Scientist: The target is a ribosomal protein eL8/eL30/eS12/Gadd45 domain-containing protein from Eubacteriales, possibly just one domain of it, and the binder is a nanobody.

Target sequence: MRNWRRRWSSLQNRKVWGYLGLAARAGKAVSGSFCVERSVRRRRAKLVIVSQDASENTKKAFRDLCTYYKVPLYIFGSSDELGKTLGKEFRILAAIEDEGLARAAAGQLEQEPSIGGSKYGE

Starting design: EVQLVESGGGLVQPGGSLTLSCAASGFTYPFGTMAWYRQAPGKKRELVAAIDFFGSTKYMDSVKGRFTISRDNAKNSVYLQMNSLRAEDTAVYYCARRDYGITNTVSWGQGTLVTVSS

Predicted starting complex, target first:
């Protein structure tokens, strides 16, 4: 019997990658540290994804950058998944430069129903 | 340190309205989902409404059409407009904020009591 929660998470993952892939095909996605940083600084990036397997230094650097430029950032997926979605090898960073696709991706990224897994001390 | 401070709770008659406010202070990542939860005595805490950075909203079924969540990103604040209040809406209401960009941890306010009673 398949785990219903795993199936639900897989469907959410497919939709996020679907929106990133659509952005890439429309010329509205960039990847790699240099291109993503430039996109954020030029205020083109509307949403940034950092893979879960990125280093803590990379996560912090891009969190600080995105906070300053007011671009939503999500720690999500693996470098393999980002790369495959973009038709590339491993990628730890991607940005969506289209507001509509960014909103759609954010909607899927924020659908996780459980907020308070730990009751007290969070 | 991030603090979330709720206000606006109180005693109101059935059919009445209240507006809850939650202000975040301290260093914070401003782009996470903000949400309102509630907990009645002896019951589990439940999600009432949530709003993401782009303004997209979710509501529990029993409050749909009666409650409206909104946010002011410049003030790091979230609001819950509660209309057509019912006795079953009586609860402590908690503001919550999820940080997707750091640790996926949730910050909670201390709560504000809403009592709906004749």
């Amino acid at each position: 019997m398949r785990n219903w929660r795993r199936r639900w998470s897989s469907l959410q993952n497919r939709k996020v990658w679907g929106y990133l892939g659509l952005a890439a095909r429309a010329g509205k996605a960039v990847s790699g540290s240099f291109c993503v940083e430039r996109s954020v600084r030029r205020r083109r990036a509307k949403l940034v994804i950092v893979s879960q397997d990125a280093s803590e230094n990379t996560k912090k650097a891009f969190r600080d950058l995105c906070t300053y430029y007011k671009v939503p950032l999500y720690i999500f997926g693996s470098s393999d998944e980002l790369g495959k979605t973009l038709g590339k090898e491993f990628r730890i960073l991607a940005a969506i430069e289209d507001e509509g696709l960014a909103r759609a991706a954010a909607g899927q990224l924020e659908q996780e129903p459980s907020i308070g897994g730990s009751k007290y001390g969070e | 340190e991030v603090q979330l401070v709720e206000s606006g709770g109180g005693l109101v008659q059935p059919g009445g309205s209240l507006t809850l406010s939650c202000a975040a202070s301290g260093f914070t990542y401003p782009f996470g989902t903000m949400a309102w939860y509630r907990q009645a005595p002896g019951k589990k805490r439940e999600l009432v409404a949530a709003i993401d950075f782009f303004g997209s909203t979710k509501y529990m079924d029993s409050v749909k059409g009666r409650f409206t969540i909104s946010r002011d990103n410049a003030k790091n604040s979230v609001y819950l407009q509660m209309n057509s209040l019912r006795a079953e809406d009586t609860a402590v209401y908690y503001c919550a904020r999820r940080d997707y960009g750091i640790t996926n941890t949730v910050s909670w306010g201390q709560g504000t009591l809403v009592t709906v009673s004749s």

How does the nanobody sit on the target?

Colleague: Its placement is uncertain. All structures and binding outcomes here come from computation, not measurement. Residues are numbered sequentially along each chain, not by an antibody scheme.

Scientist: What happens with glycine in place of the binder's Phe54, in CDR2, whose contacts are unknown?

Colleague: That is predicted to be deleterious. The binder still has no reliable placement, so contacts cannot explain why.

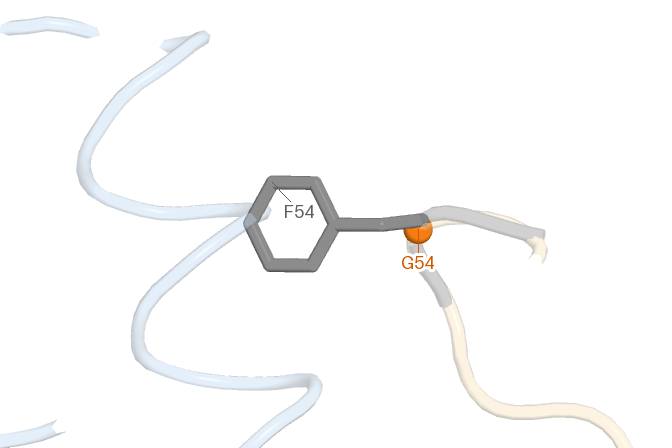
Glycine in place of Phe54, with the old binder laid onto the new pose, the old side chain gray and the new orange; target residues, otherwise blue, are too distant to appear. Only one of the repeated predictions is pictured each time, with dashes for its possible hydrogen bonds; a bond that most other predictions lack is treated as absent in the text.

Scientist: And asparagine in place of Thr33, in CDR1 of the starting design?

Colleague: The swap is predicted to be neutral and is not kept. Asn33 rests against the target's Glu110 and hydrogen-bonds to it, with no evident gain.

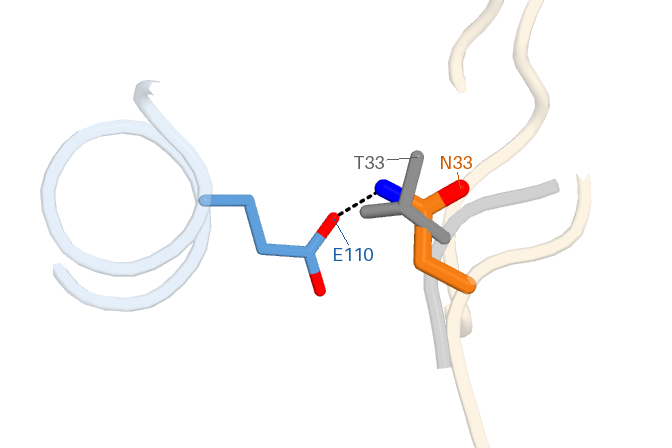
Asparagine in place of Thr33, with target Glu110.

Scientist: What about asparagine in place of Asp52, in CDR2, also without known contacts?

Colleague: This variant is expected to be a much stronger binder and becomes the best design so far. Asn52 lies against the target's Glu110 and forms a hydrogen bond with it. Aspartate probably repels that glutamate, whereas a neutral amide of similar size can donate a hydrogen bond.

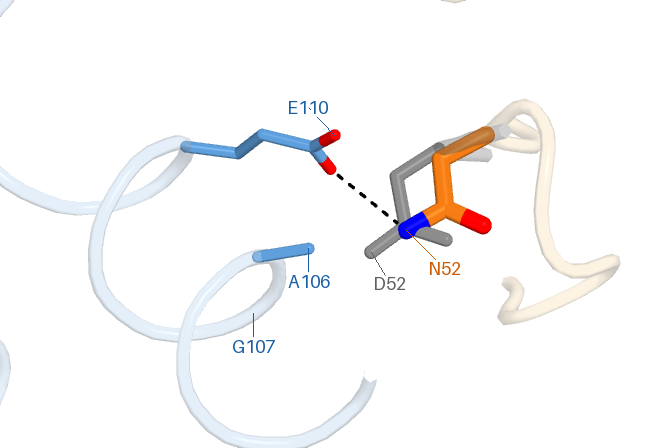
Asparagine in place of Asp52, with target Ala106, Gly107 and Glu110.

Scientist: Keeping Asn52, take alanine in place of both Gly32 in CDR1 and Gly101 in CDR3. Gly32 has no lasting contact, while the Gly101 backbone hydrogen-bonds to target Arg63.

Colleague: The pair is predicted to be beneficial, and both carry forward. Ala101 meets Leu73 in a target strand, while Ala32 finds no steady partner. The binder shifts, losing Phe53's contact with target Pro72 and Phe54's backbone hydrogen bond to target Arg103. Added hydrophobic contact or stiffer loops could help, but this variant cannot separate the swaps.

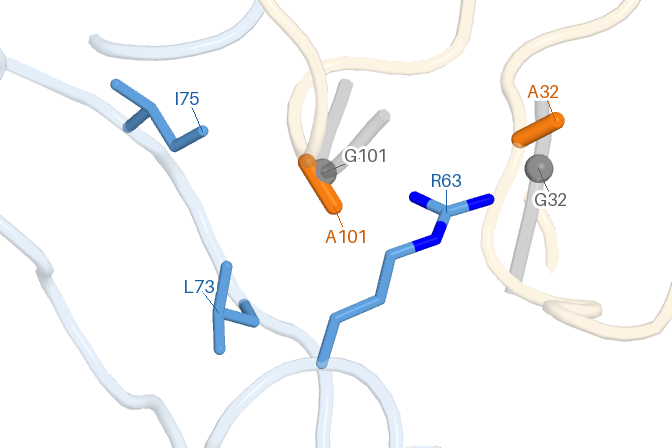
Alanine in place of Gly101 and Gly32, with target Arg63, Leu73 and Ile75.

Scientist: Pro30 in CDR1 only grazes target Thr67. How does alanine in its place fare?

Colleague: It is expected to be a weaker binder than the best design so far. Ala30 holds no contact, and the binder moves. Despite new contacts elsewhere, its Tyr29 and Asp99 both lose target Arg63. Proline's rigidity may help shape the loop.

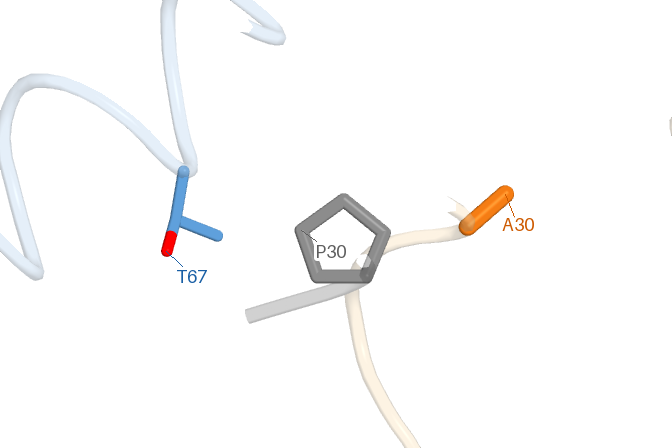
Alanine in place of Pro30, with target Thr67.

Scientist: How about lysine in place of Ser56, a CDR2 residue with no regular target partner?

Colleague: Predicted binding is essentially unchanged, so serine stays. The lysine just brushes target Gly107, which suggests a peripheral position.

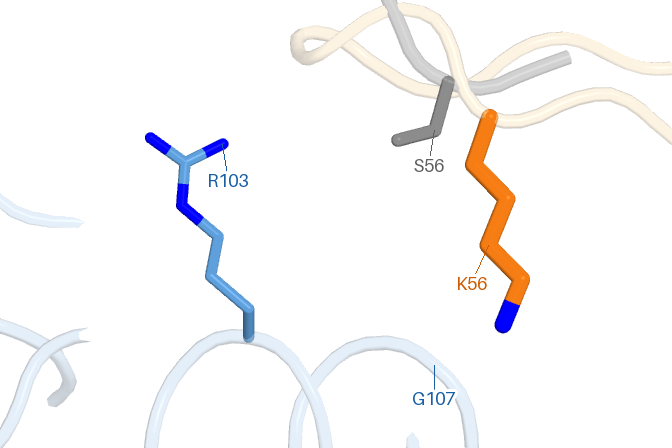
Lysine in place of Ser56, with target Arg103 and Gly107.

Scientist: Consider aspartate in place of Ser56 with asparagine in place of Tyr100. That CDR3 tyrosine lies against target Tyr74 and Glu110, hydrogen-bonds to Glu112, and pairs backbone to backbone with Ile75.

Colleague: Together they are predicted to be strongly deleterious. Asp56 forms a salt bridge with target Arg103, but Asn100 retains only Tyr74. The binder shifts, separating Asp99 from target Arg63 and Ala101 from target Leu73. Losing the ring is a plausible cause, though either swap could contribute.

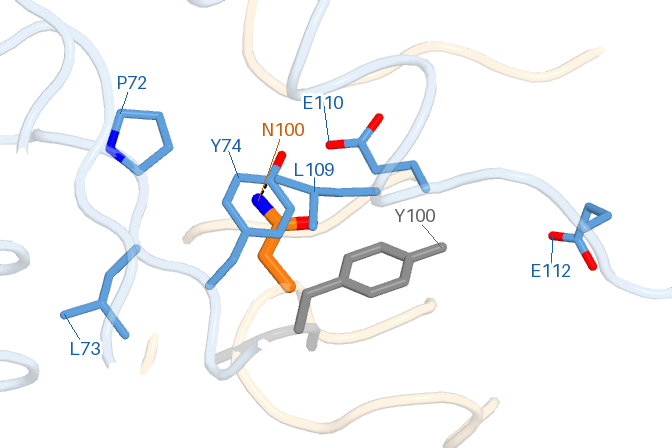
Asparagine in place of Tyr100, with target Tyr74, Glu110 and Glu112.

Scientist: What about glutamate in place of both Phe31 and Ser56? Phe31, in CDR1, nestles against the target's Lys70, Val71 and Pro72.

Colleague: A much weaker binder is expected. Glu31 keeps only Pro72, and Glu56 pairs with target Arg103. In the altered pose, Tyr29 loses its hydrogen bond to the target's Leu73 backbone, and Asp99 its salt bridge. A charge probably suits Phe31's largely nonpolar patch poorly, but that swap is not isolated.

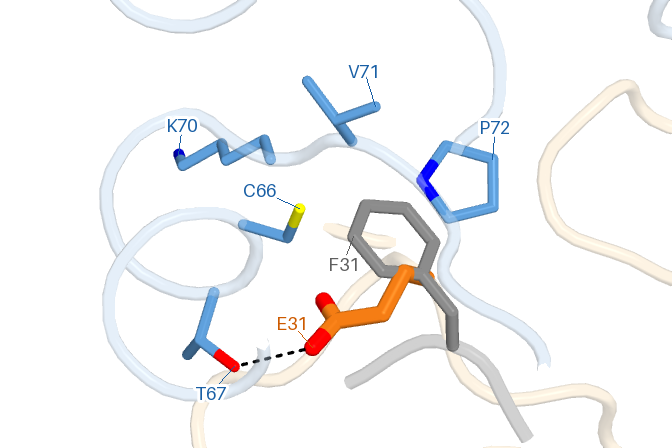
Glutamate in place of Phe31, with target Lys70, Val71 and Pro72.

Scientist: And histidine alone in place of Tyr100, against target Tyr74 and Glu110?

Colleague: That is predicted to be highly deleterious. His100 touches both and hydrogen-bonds to Glu110, but the binder moves and the bonds to target Ile75 and Glu112 disappear. The smaller ring may not hold the backbone in line with the target strand.

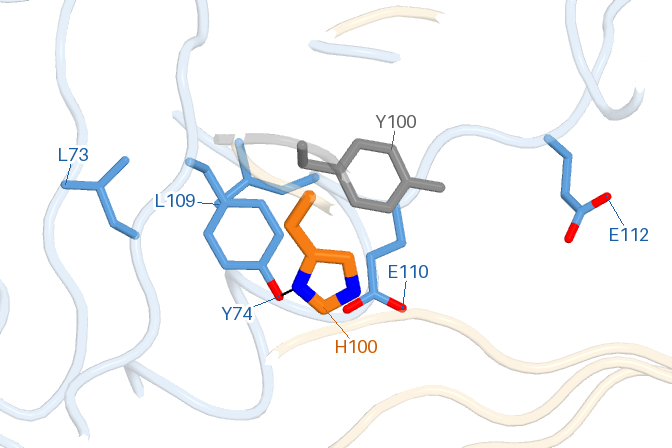
Histidine in place of Tyr100, with target Tyr74, Glu110 and Glu112.

Scientist: What does valine in place of Tyr100 do at that same site?

Colleague: It is expected to make a far weaker binder. Val100 still meets target Tyr74 and Glu110 but lacks tyrosine's hydrogen bonds, and the binder's Asp99 and Ala101 lose their partners as it shifts. Hydrophobicity alone seems insufficient.

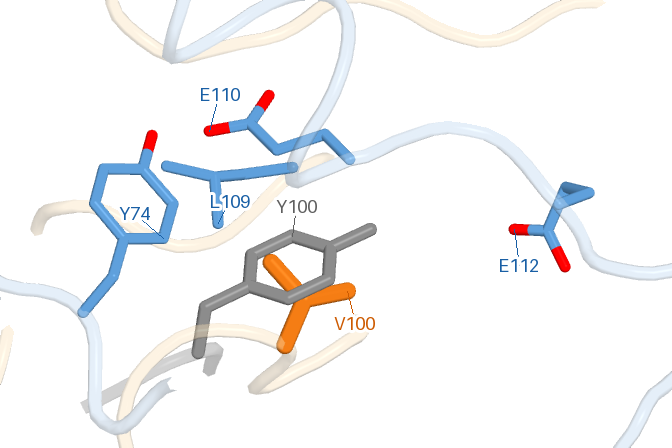
Valine in place of Tyr100, with target Tyr74, Leu109, Glu110 and Glu112.

Scientist: Take lysine in place of Ser56, plus glycine in place of Ala101, which touches target Leu73.

Colleague: The combination is predicted to be strongly deleterious. Lys56 has no stable partner. The pose changes, Gly101 takes over Tyr100's backbone bond to target Ile75, and Asp99's salt bridge breaks. Since Lys56 alone looks neutral, glycine is the likelier cause, perhaps letting the loop slip along the strand.

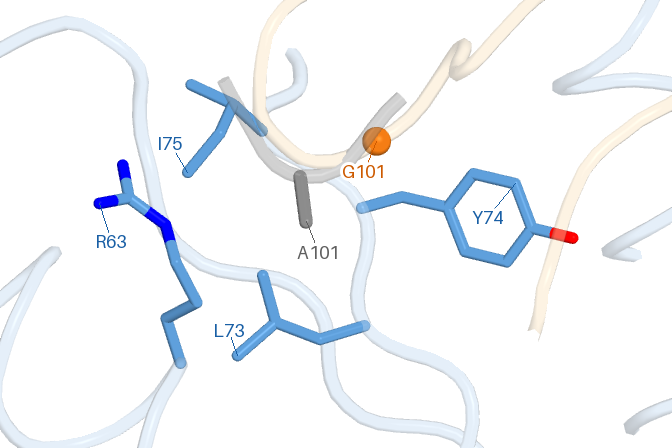
Glycine in place of Ala101, with target Arg63, Leu73, Tyr74 and Ile75.

Scientist: What of lysine in place of Arg98 with arginine in place of Tyr100? Arg98, in CDR3, skims target Glu112, which Tyr100 also contacts.

Colleague: This variant is expected to be a much weaker binder. It cannot be placed reliably, so contacts do not show which swap matters.

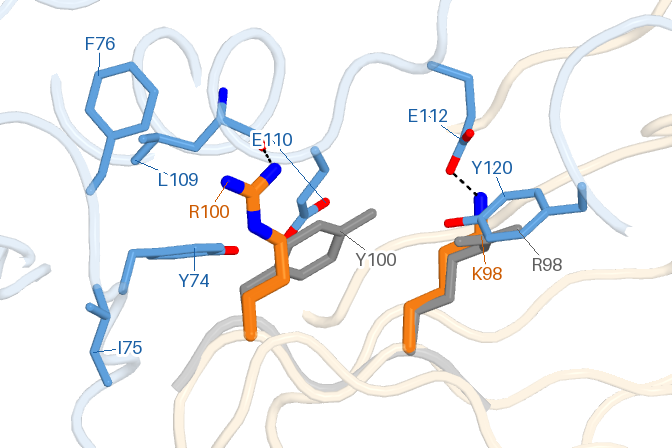
Arginine in place of Tyr100 and lysine in place of Arg98, with target Tyr74, Ile75, Glu110 and Glu112.

Scientist: And lysine in place of Tyr100, beside the target's Glu110 and Glu112?

Colleague: The prediction is strongly deleterious, with no dependable pose. Nearby opposite charges apparently cannot compensate for replacing a flat ring with a flexible chain.

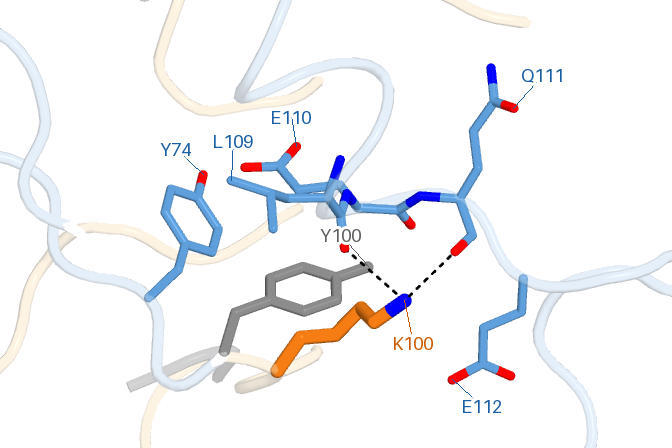
Lysine in place of Tyr100, with target Tyr74, Glu110, Gln111 and Glu112.

Scientist: Both Phe31 and Phe54 of the binder touch target Pro72. What about aspartate in place of Phe31 and isoleucine in place of Phe54?

Colleague: A far weaker binder is predicted, and its placement becomes uncertain. Aromatic rings often stack well on proline, so removing both may undo that patch, though their shares are unknown.

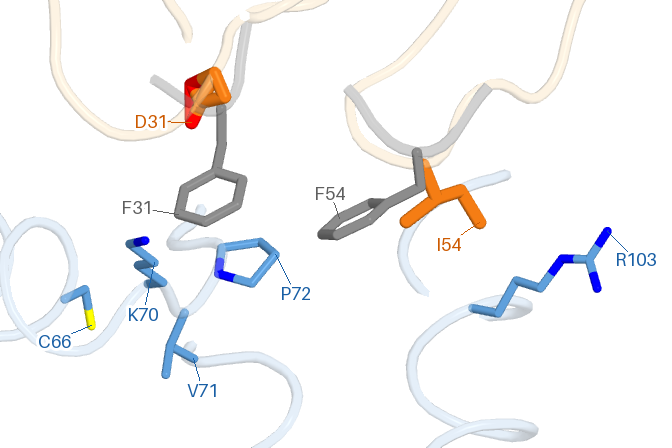
Isoleucine in place of Phe54 and aspartate in place of Phe31, laid onto the earlier design's pose, with target Lys70, Val71, Pro72 and Arg103.

Scientist: How does tryptophan fare in place of Ala101, next to target Leu73?

Colleague: It is predicted to be highly deleterious. Trp101 leans on target Arg63 instead, the binder shifts, and Asp99 loses its salt bridge to that arginine. The ring is probably too bulky for alanine's spot.

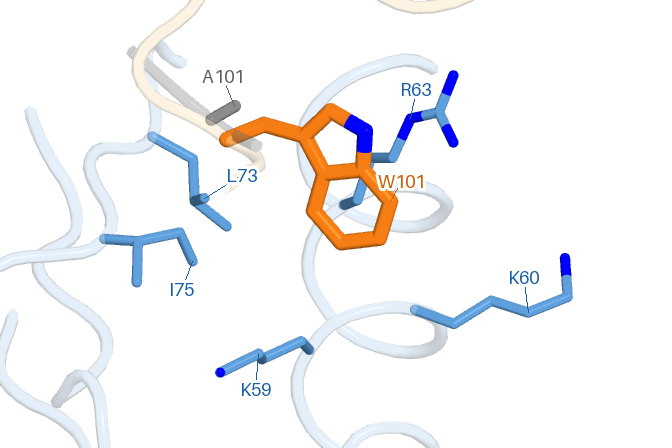
Tryptophan in place of Ala101, with target Lys59, Arg63, Leu73 and Ile75.

Scientist: What about arginine in place of Tyr100 by itself, at the contact with target Tyr74 and Glu110?

Colleague: That is expected to be a much weaker binder, and no clear pose emerges. Arginine is therefore enough for a large predicted loss without Lys98, presumably because it cannot reproduce tyrosine's fit.

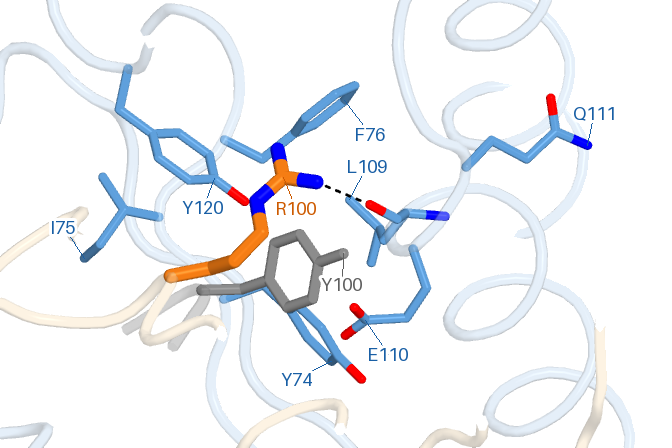
Arginine in place of Tyr100, with target Tyr74, Ile75, Glu110 and Gln111.

Scientist: Consider alanine in place of Tyr29 with lysine in place of Arg98. Tyr29, in CDR1, lies against target Arg63 and hydrogen-bonds to the Leu73 backbone, while Arg98 grazes target Glu112.

Colleague: The pair is predicted to be deleterious. Ala29 touches target Thr67, and Lys98 has no steady contact. The binder moves, and its Asp99 and Ile102 leave Arg63. Tyr29 may organize that region, although Lys98 could contribute to the loss.

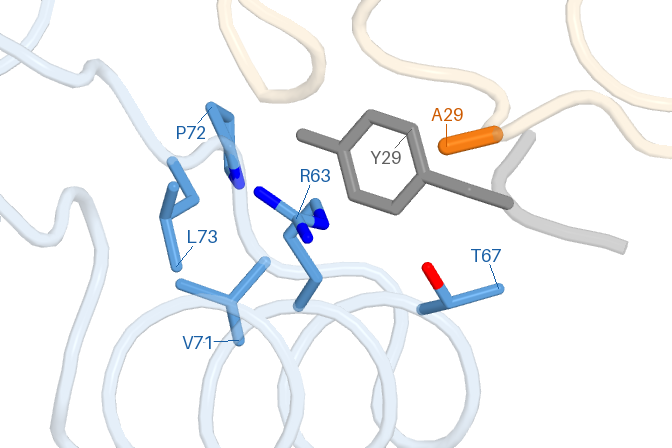
Alanine in place of Tyr29, with target Arg63, Thr67 and Leu73.

Scientist: And threonine in place of Asp99, the CDR3 residue salt-bridged to target Arg63?

Colleague: A weaker binder is expected. Thr99 has no lasting partner, and Arg63 trades its contact with the binder's Tyr29 for one with Ala101. The overall pose holds, suggesting that the charge pair itself is useful.

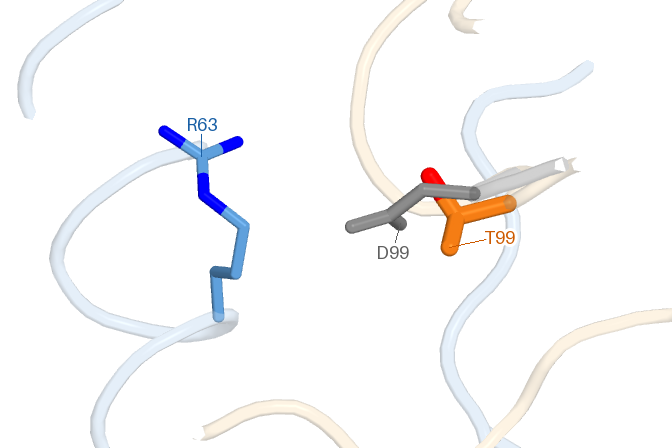
Threonine in place of Asp99, with target Arg63.

Scientist: What happens with valine in place of Arg98, given its glancing contact with target Glu112?

Colleague: The swap is predicted to be beneficial and is kept. Val98 sits against target Pro113, and as the binder shifts, its framework Trp108 reaches target Ile115. A compact nonpolar side chain probably suits this hydrophobic stretch of loop better than a long charged one.

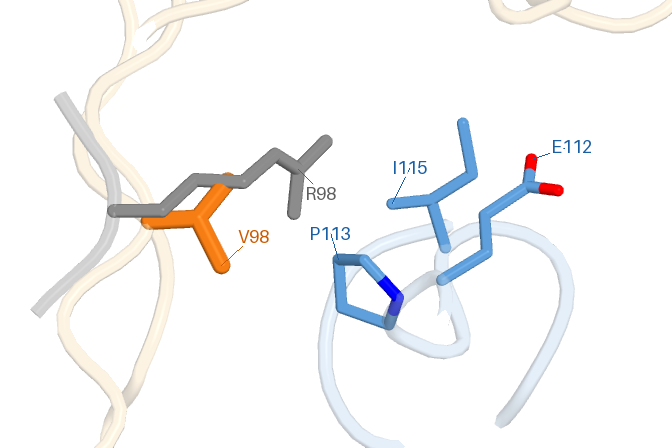
Valine in place of Arg98, with target Glu112, Pro113 and Ile115.

Scientist: Which design is best overall?

Colleague: The one combining Ala32, Asn52, Val98 and Ala101. It is expected to be a much stronger binder than the start, and its interface is modelled with confidence.

Final design: EVQLVESGGGLVQPGGSLTLSCAASGFTYPFATMAWYRQAPGKKRELVAAINFFGSTKYMDSVKGRFTISRDNAKNSVYLQMNSLRAEDTAVYYCARVDYAITNTVSWGQGTLVTVSS

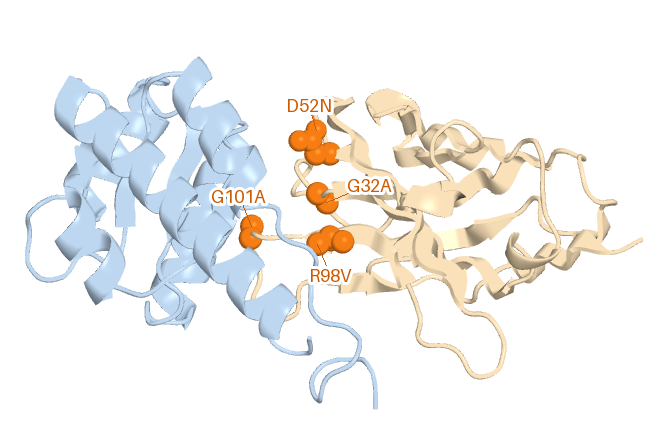
The whole final complex, with the target pale blue, the binder pale orange and side chains that differ from the start as orange spheres.

Scientist: So what does this target want from a binder?

Colleague: The predictions favor a CDR3 fitted against the target strand from Leu73 to Ile75. The binder's Tyr100 is central: in the final design it contacts target Tyr74 and Glu110 and hydrogen-bonds to the backbones of Ile75 and Gln111. Flanking it, acidic Asp99 pairs with Arg63 on a target helix, and small Ala101 meets target Leu73.

They also favor neutral Asn52 facing target Glu110, and compact, nonpolar Val98 on target Pro113, with framework Tyr37, Arg45 and Trp108 around target Ile115. Aromatics cover another patch, Tyr29 by target Arg63 and Phe31 and Phe54 by target Pro72, though their support comes mostly from paired swaps. The binder's Pro30 seems worth keeping for loop shape.

In the binder, the predictions argue against replacing Tyr100, putting aspartate at 52, removing the charge at 99, or using tryptophan and probably glycine at 101. Acids at 31 also look unfavorable, and a new salt bridge from position 56 does not rescue variants that lose a key aromatic contact.